User: Which surface of the crossover junction endodeoxyribonuclease RusA does this antibody Fv cover?

Target sequence: MKTYRIKLSWPPSNNRYWRHSRGSHYISDWGKRYRKEVIELIQQQQLDIKITPRIRITIHAAPPDNRKRDLDNLPKAVFDALTSAGFWLDDGQIDDMRVKRYQAIKGGMLLLVVTETCGSLPMITALLEAI

Starting design: VH: EVQLVQSGAEVKKPGSSVKVSCKASGGTDVTYLISWVRQAPGQGLEWMGAININNGKANYAQKFQGRVTITADESTSTAYMELSSLRSEDTAVYYCARTDFPPADQVYWGQGTLVTVSS VL: NFMLTQPHSVSESPGKTVTISCTRSSGSISRYYWQWYQQRPGSAPTTVIYEGTKRPSGVPDRFSGSIDSSSNSASLTISGLKTEDEADYYCQSYDTSLRESIFGGGTKLTVL

This is the structural model for those sequences.
């Protein structure tokens, strides 16, 4: 099982990453800047390899300060940037996702642990039997 | 601590090939890049190419495209650089260098391998 | 397509401060691309600055790195110069278009 460990900068908030017009979303200048940074990092590490397997991802998030932040605001920007960088084909490959909060660190930081999986999905009814 | 140990010095004839190895030890089980850099006597550092040890993807400096092949064996943590069609101008010390991801805290250098091409 | 330009040599007295520049001829600058290496005669290079501004463990805090995006350059600053700092210094950067890394030509530091 192949595992990738990727360090990224803290992204802009969803409200700053995306703009709204006529009920649609498009990327802002802040989002474009973040996307470009991620493209450069992935390319420099020679990780623009468009992996195709199903994946599990954990986002280890150390925020830039102690301001209140919802963890579920992180995945959309991060996944857009990784898709644009060509690390994977599509974030639809993700079967299992976790986001974990850590102590604040100056500037913020994300550590991504991405694992290729065999792609076998369990039946949800098996979980019901275990309860 | 990460350590890079390279294969020993070699003396080669023009037109032949050389293959230098670089074994990484220490550090954590992380993704890393191995770069190959050479230095001719009295000259500066020259980047030749690099490989991601975990996926085997290699990139080469345009100057060396077609003459250099960089490979890796992830199971032994060893990278290889092979330079073909050797000329006297290829006489140099060849270094490997390792960059980890993450944490990317520094570049680690091997001890260097002297390759002498004598006619 | 880009070049990294360093001064060929610099010199300064013990206890003083020296700054070695590294200017990229084209393309944008990012902190992730910049490394600085020290090389003493007969030895392999060692890292003194990575990610433009960070010091590895064991490198004295009198070594510092900086980036100036407006001039597309990076700098290595050594304060409190010691005779042991006499060495060649190389910067390194990366070209996303060519997928190549490149070194500056090197700077010989003499401590008089």
């Amino acid at each position: 099982m192949k595992t990738y460990r990727i360090k990224l900068s803290w992204p802009p908030s969803n409200n700053r990453y995306w703009r709204h017009s006529r009920g649609s979303h498009y990327i802002s200048d802040w989002g474009k800047r973040y996307r470009k940074e991620v493209i450069e990092l992935i390319q420099q590490q020679q990780l623009d390899i468009k992996i195709t397997p199903r994946i599990r991802i954990t986002i280890h998030a150390a925020p830039p300060d102690n301001r209140k932040r919802d963890l579920d605001n992180l995945p959309k920007a991060v996944f857009d940037a990784l898709t644009s960088a060509g690390f994977w084909l599509d974030d639809g490959q993700i079967d299992d996702m976790r986001v974990k909060r850590y102590q604040a660190i100056k500037g913020g930081m994300l550590l991504l642990v991405v694992t290729e999986t065999c792609g076998s999905l369990p039946m949800i009814t098996a979980l019901l039997e275990a309860i | 601590e990460v350590q890079l140990v390279q294969s020993g010095a070699e003396v080669k004839k023009p037109g032949s090939s050389v293959k230098v190895s670089c074994k990484a030890s220490g550090g954590t089980d992380v993704t890393y890049l191995i770069s190959w850099v050479r230095q001719a006597p009295g000259q500066g550092l020259e980047w030749m190419g690099a490989i991601n040890i975990n996926n085997g993807k290699a990139n080469y400096a345009q100057k060396f495209q077609g003459r250099v092949t960089i490979t890796a064996d992830e199971s032994t943590s060893t990278a290889y650089m092979e330079l073909s069609s050797l000329r006297s101008e290829d006489t140099a010390v060849y270094y490997c260098a390792r960059t980890d991801f993450p944490p990317a805290d520094q570049v680690y250098w091997g001890q260097g391998t002297l390759v002498t091409v004598s006619s | 397509n880009f070049m990294l330009t360093q001064p060929h040599s610099v010199s300064e007295s013990p206890g003083k401060t020296v700054t070695i520049s590294c200017t990229r001829s084209s393309g944008s600058i990012s902190r992730y691309y910049w490394q600085w290496y020290q090389q003493r005669p007969g030895s392999a290079p060692t890292t003194v600055i990575y990610e433009g501004t960070k010091r590895p463990s064991g490198v004295p805090d009198r070594f510092s790195g900086s980036i100036d995006s407006s001039s597309n350059s990076a700098s290595l600053t050594i304060s409190g110069l010691k005779t042991e700092d006499e060495a060649d210094y190389y910067c390194q950067s990366y070209d996303t278009s060519l997928r190549e890394s490149i070194f500056g030509g090197g700077t010989k530091l003499t401590v008089l």

Model: It covers the target's N-terminal strand, a helix running through R33 to Q45, and the following loop from Q46 to I49. The heavy chain mainly meets the strand and loop, while the light chain lies along the helix. Numbering is sequential along each chain, with no antibody scheme applied. All structures and binding changes here are computed, not measured in the lab.

User: Each round is compared with the parent, the best design so far. Would the light-chain T96S variant be predicted to bind better or worse than the starting design?

Model: Neither; it is predicted to bind about the same, so the parent stays. In CDR-L3, threonine rests against target Q43 and hydrogen-bonds to it through the backbone. Serine, a methyl group smaller, only grazes Q43. Elsewhere, heavy-chain F101 gains packing on target I6, K7 and L41, which may offset the loss.

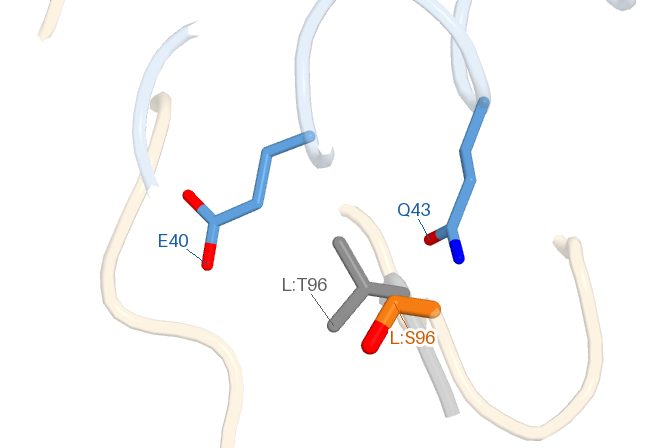
Light-chain T96S beside target E40 and Q43, with the old side chain gray, the new one orange and target residues blue. The close-ups each come from a single predicted structure, whose polar contacts are dashed; only those that persist from model to model count as bonds in the text.

User: Would one expect the light-chain S28R variant to have weaker predicted binding than the parent?

Model: No, comparable binding is expected, and the substitution is not kept. This CDR-L1 serine hardly reaches target K36. Arginine brings a positive charge near that lysine, with no favorable contact in return. Both side chains are flexible, which may soften the repulsion.

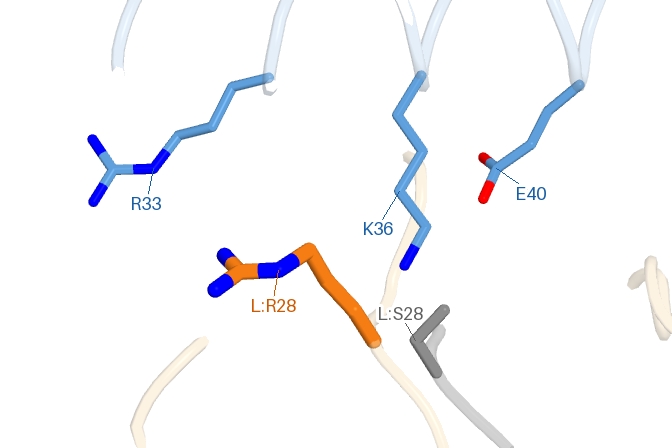
Light-chain S28R with target R33, K36 and E40.

User: Would you expect light-chain L98S to help the binder engage the target?

Model: No, predicted engagement seems unaffected, and the parent stands. Neither leucine nor serine makes a lasting target contact from this CDR-L3 position. Light-chain Y32 loses its hydrogen bond to target E37, apparently at little cost.

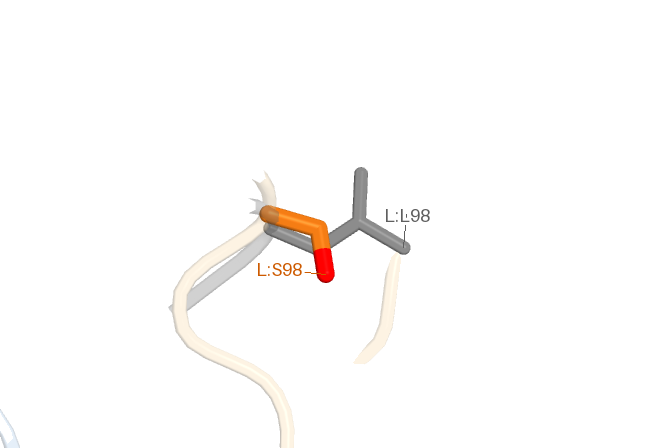
Light-chain L98S, with no target residue near enough to draw.

User: How would heavy-chain T31Q change engagement?

Model: It strengthens predicted engagement, and this variant becomes the parent. The CDR-H1 threonine only brushes target T3, Y4 and R5, whereas glutamine hydrogen-bonds to the backbone of R5. Its extra length plausibly lets the amide reach the strand's exposed edge. The gain comes despite lost hydrogen bonds elsewhere, to target E37, Q43 and Q46.

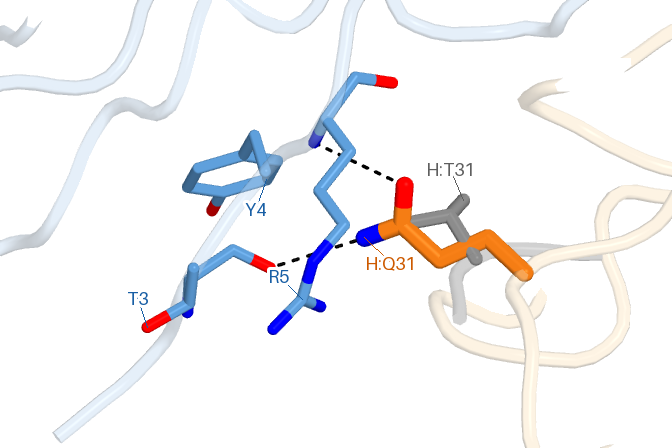
Heavy-chain T31Q with target T3, Y4 and R5.

User: Would the light-chain I29V variant be predicted to bind better or worse than this parent?

Model: Worse, by the prediction, so isoleucine stays. It has no persistent target contact, while valine packs against target E40 and neighboring light-chain S28 gains a backbone hydrogen bond to target K36. Those additions do not explain the decline. Isoleucine may help shape CDR-L1 from within.

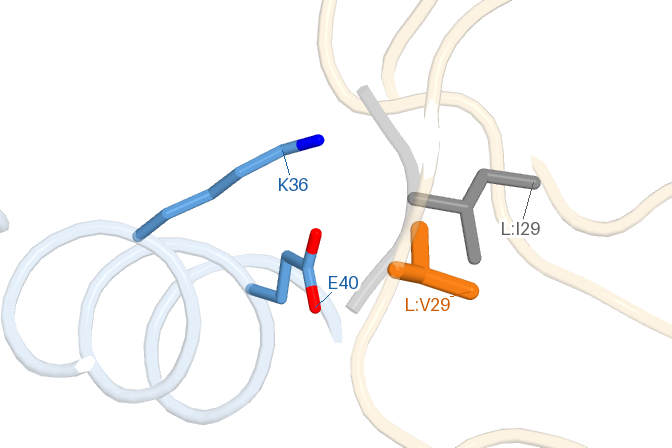
Light-chain I29V with target K36 and E40.

User: Would weaker binding be expected from heavy-chain N52Q and N59G together with light-chain T96S?

Model: No; better binding is predicted, and all three are carried forward. In CDR-H2, Q52 keeps asparagine's hydrogen bond to the target Q45 backbone and extends its packing from target Q46 to L47. Heavy-chain N59 only skims target Q46, but glycine hydrogen-bonds to it through the backbone, perhaps because losing the side chain makes room. Heavy-chain N54 also gains contacts with target T3 and Y4.

Light-chain position 96 goes from packing against target E40 to glancing contact. T96S alone makes little difference in the first round, which points toward the heavy-chain pair, but no single substitution can be credited.

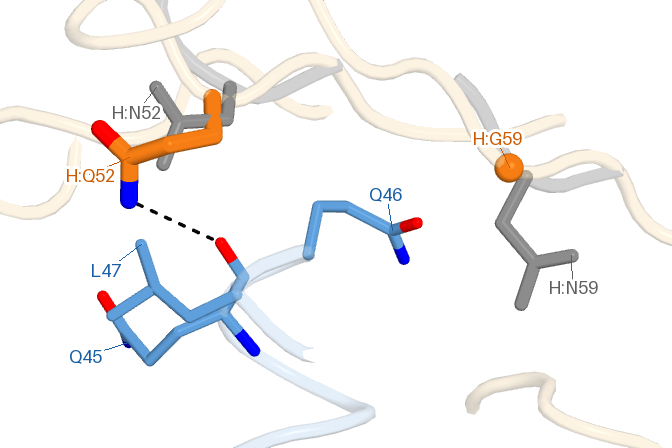
Heavy-chain N52Q and N59G with target Q45, Q46 and L47.

User: Would you expect light-chain Y94L to help engagement?

Model: No, it is expected to hinder engagement greatly, so tyrosine stays. This CDR-L3 ring lies across target E40, Q43 and Q44, with a hydrogen bond to Q43. Leucine still meets E40 and Q44 but loses Q43, and heavy-chain contacts with target T3, Y4 and Q46 also drop away. This polar helix face seems to suit a long aromatic side chain with a hydroxyl tip.

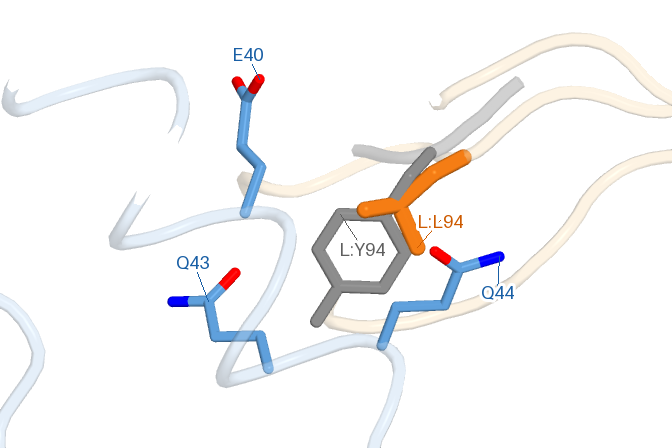
Light-chain Y94L with target E40, Q43 and Q44.

User: How would light-chain Y32D change engagement?

Model: It leaves modelled engagement about unchanged and is not adopted. The CDR-L1 tyrosine touches target L8, S9, E37 and L41 and hydrogen-bonds to the S9 backbone. Aspartate gives that up and sits near the similarly charged E37. A new salt bridge between heavy-chain D105 and target K7 may compensate.

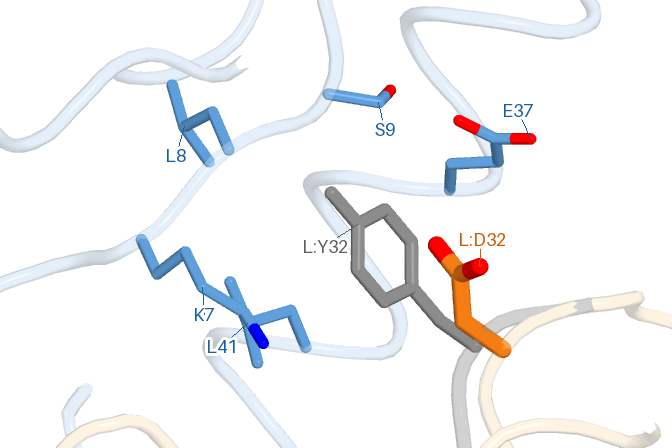
Light-chain Y32D with target K7, L8, S9, E37 and L41.

User: Would the heavy-chain L33R variant be predicted to bind better or worse than the parent?

Model: Far worse in the prediction, so leucine is retained. From CDR-H1, it nestles against target Q45 and Q46. Arginine lies against Q44 and Q45 instead, and heavy-chain K57 trades its hydrogen bond to target Q46 for one to the D48 backbone. A long, charged side chain probably disturbs the fit around Q46.

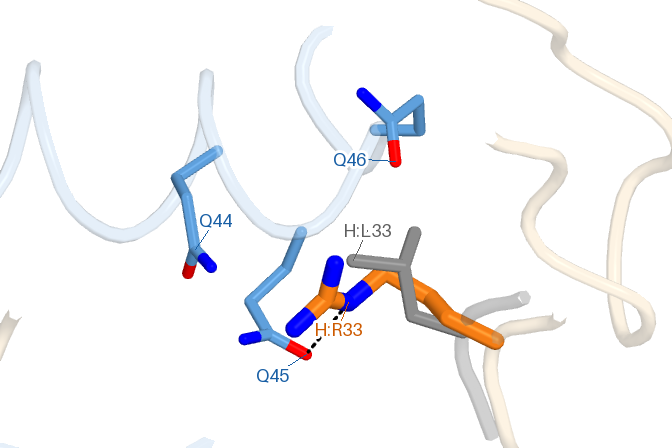
Heavy-chain L33R with target Q44, Q45 and Q46.

User: Would weaker binding be expected from heavy-chain L33I with light-chain Y33W and Y94F?

Model: Yes, much weaker binding is predicted, and the set is dropped. In the parent, heavy-chain L33 meets target Q45 and Q46, light-chain Y33 meets L41 and Q44, and light-chain Y94 meets E40, Q43 and Q44. The variant moves to the target's C-terminal stretch, with isoleucine near L127, tryptophan on S120 and L121, and phenylalanine near E129. Changes in branching, ring size and hydrogen bonding may together spoil the original fit, but their effects cannot be separated.

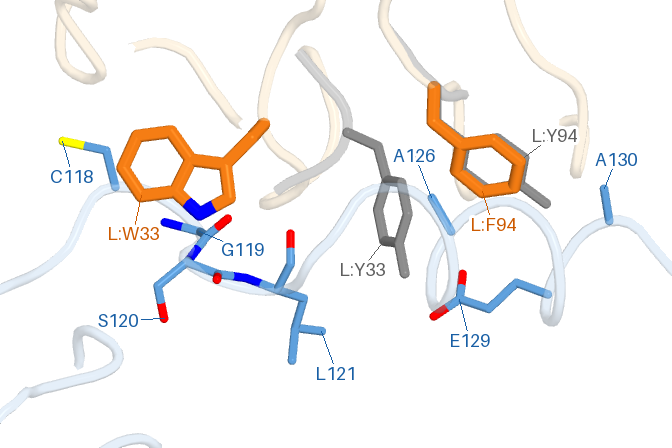
Light-chain Y33W and Y94F with target S120, L121, A126, E129 and A130, the old binder overlaid on the new pose.

User: Would you expect heavy-chain F101W to help engagement?

Model: No, computed engagement seems unaffected, so phenylalanine stays. This CDR-H3 ring rests on target R5, I6 and K7. Tryptophan keeps I6 and K7 and exchanges R5 for Q45 and L47. The space between strand and helix appears to accept either aromatic.

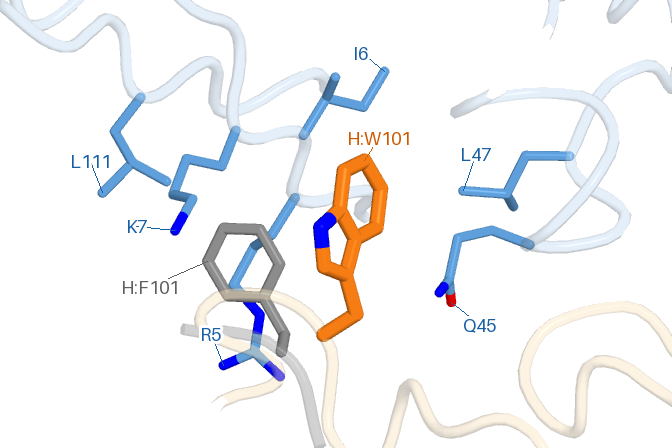
Heavy-chain F101W with target R5, I6, K7, Q45, L47 and L111.

User: How would heavy-chain Q31M, Q52Y and P102Y together change engagement?

Model: They sharply weaken predicted engagement, and none is kept. In the parent, Q31 and Q52 hydrogen-bond to the target backbone at R5 and Q45, while P102 in CDR-H3 grazes target K7. The variant cannot be placed reliably, so its contacts are unknown. Losing the amides and adding bulky rings are both plausible causes.

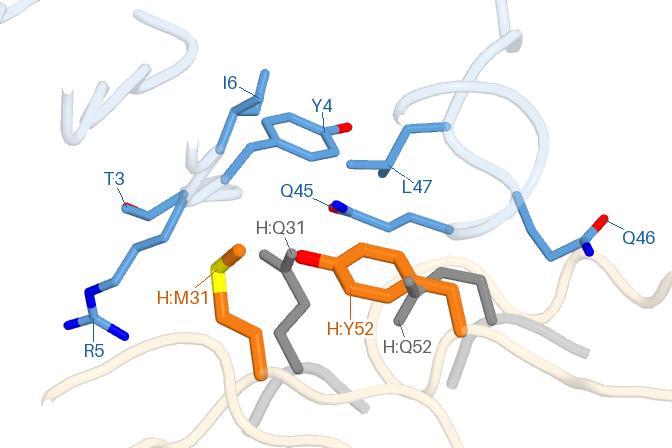
Heavy-chain Q52Y and Q31M with target T3 to I6 and Q45 to L47.

User: Would the light-chain S96D variant be expected to bind better or worse than the parent?

Model: It is predicted to be far worse, so serine remains. Serine only brushes target E40 and Q43. Aspartate forms a salt bridge with target K36 but also presses against the negative E40, which loses its hydrogen bond from light-chain S30. Since both threonine and serine are tolerated, charge repulsion is a likely cause.

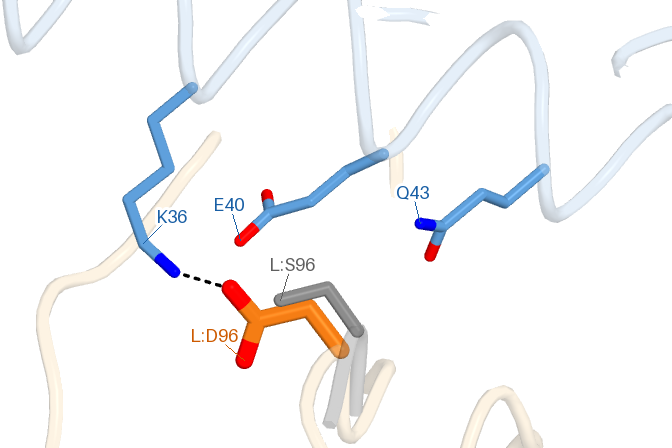
Light-chain S96D with target K36, E40 and Q43.

User: Would the heavy-chain Q52D variant be expected to bind less well?

Model: Yes, far weaker binding is predicted, and glutamine stays. Its hydrogen bond to the target Q45 backbone and its packing on Q46 and L47 give way to faint contact. Heavy-chain N54 and K57 lose hydrogen bonds too, and a new salt bridge from light-chain R31 to target E37 does not rescue the variant. Asparagine and glutamine side chains can both donate a hydrogen bond to a backbone carbonyl; aspartate cannot, which probably matters here.

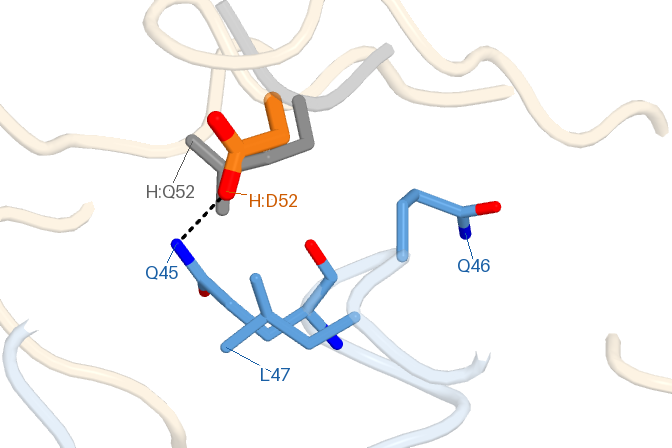
Heavy-chain Q52D with target Q45, Q46 and L47.

User: Would you expect light-chain Y32K to help engagement?

Model: Yes, it is predicted to help, and this variant becomes the parent. Lysine gives up tyrosine's broad packing but hydrogen-bonds to target S9 and lies along E37, forming a salt bridge. Nearby, light-chain I29 gains a backbone hydrogen bond to target K36, and light-chain R31 meets target R33 despite their like charges. Aspartate brings no gain at this position, so complementing E37 is a reasonable explanation.

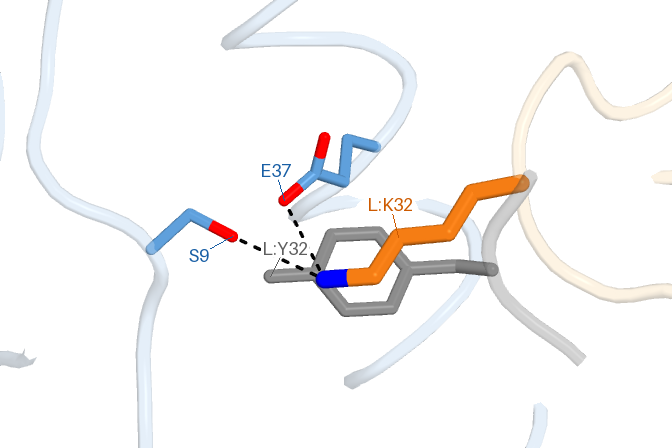
Light-chain Y32K with target S9 and E37, the old binder overlaid on the new pose.

User: How would heavy-chain P102V and A104P with light-chain Y33L change engagement?

Model: They leave predicted engagement about the same, so the parent holds. In CDR-H3, P102 rests on target K7 while valine merely skims R5, and position 104 has no stable target contact either way. Light-chain L33 keeps tyrosine's packing on target E40, L41 and Q44 but loses E37. Retaining most of that coverage may be why the combination is tolerated.

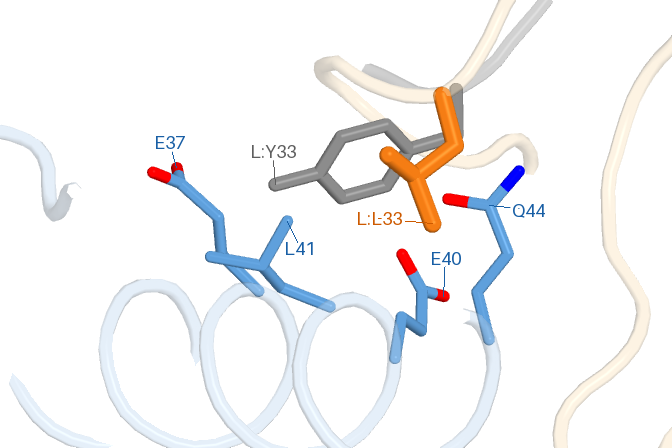
Light-chain Y33L with target E37, E40, L41 and Q44.

User: Would the light-chain W34L variant be predicted to bind better or worse than the parent?

Model: Worse, as modelled, so tryptophan stays. Neither residue holds a target contact from this CDR-L1 position. Yet heavy-chain N55 and K57 lose hydrogen bonds to target Q46, while new light-chain bonds form to target E40 and L41. The large ring may support the loops that present the binding surface.

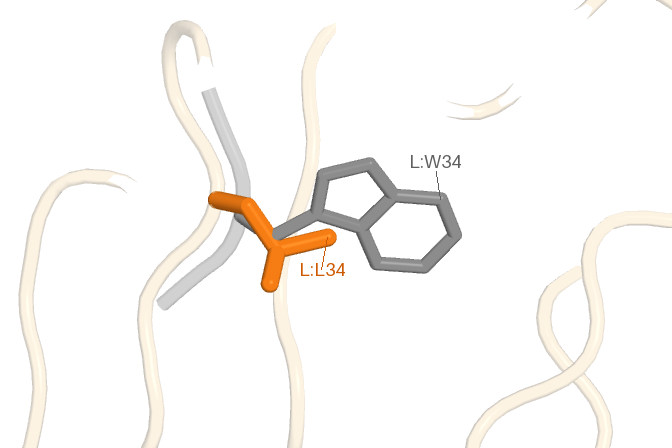
Light-chain W34L, the old binder overlaid on the new pose, with no target residue near enough to draw.

User: Which design is best overall?

Model: The one carrying heavy-chain T31Q, N52Q and N59G with light-chain Y32K and T96S. Its predicted binding is far better than the starting design's, and its interface is modelled with confidence.

Final design: VH: EVQLVQSGAEVKKPGSSVKVSCKASGGTDVQYLISWVRQAPGQGLEWMGAIQINNGKAGYAQKFQGRVTITADESTSTAYMELSSLRSEDTAVYYCARTDFPPADQVYWGQGTLVTVSS VL: NFMLTQPHSVSESPGKTVTISCTRSSGSISRKYWQWYQQRPGSAPTTVIYEGTKRPSGVPDRFSGSIDSSSNSASLTISGLKTEDEADYYCQSYDSSLRESIFGGGTKLTVL

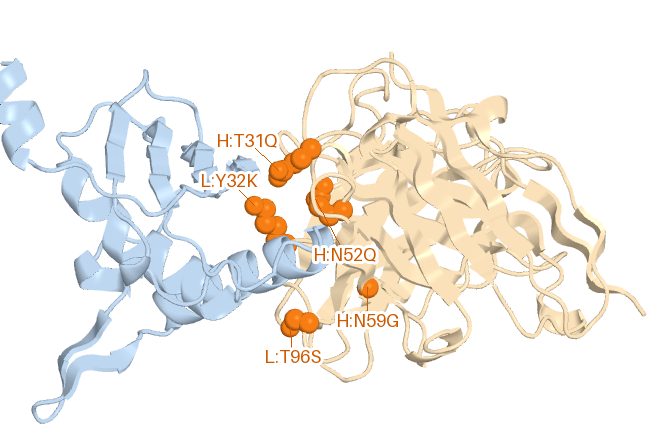
The whole final complex, with the target pale blue, the binder pale orange and side chains that differ from the start as orange spheres.

User: What does this target want from a binder?

Model: The predictions favor amides that reach the target's backbone: heavy-chain Q31 at R5 and heavy-chain Q52 at Q45. They also favor a close fit around target Q46, supplied by heavy-chain L33, N55, K57 and G59, and an aromatic at heavy-chain 101 against the strand. Heavy-chain K57 and light-chain R99 pair with target D48, though neither is varied here.

Along the helix, the predictions favor lysine at light-chain 32 facing target E37, tyrosine at light-chain 94, and a small neutral residue at light-chain 96. Light-chain I29 and W34 seem worth keeping as support.

The predictions disfavor aspartate at heavy-chain 52 or light-chain 96, arginine at heavy-chain 33, and leucine at light-chain 94. Changing several central contacts together is also risky, even when each substitution looks conservative.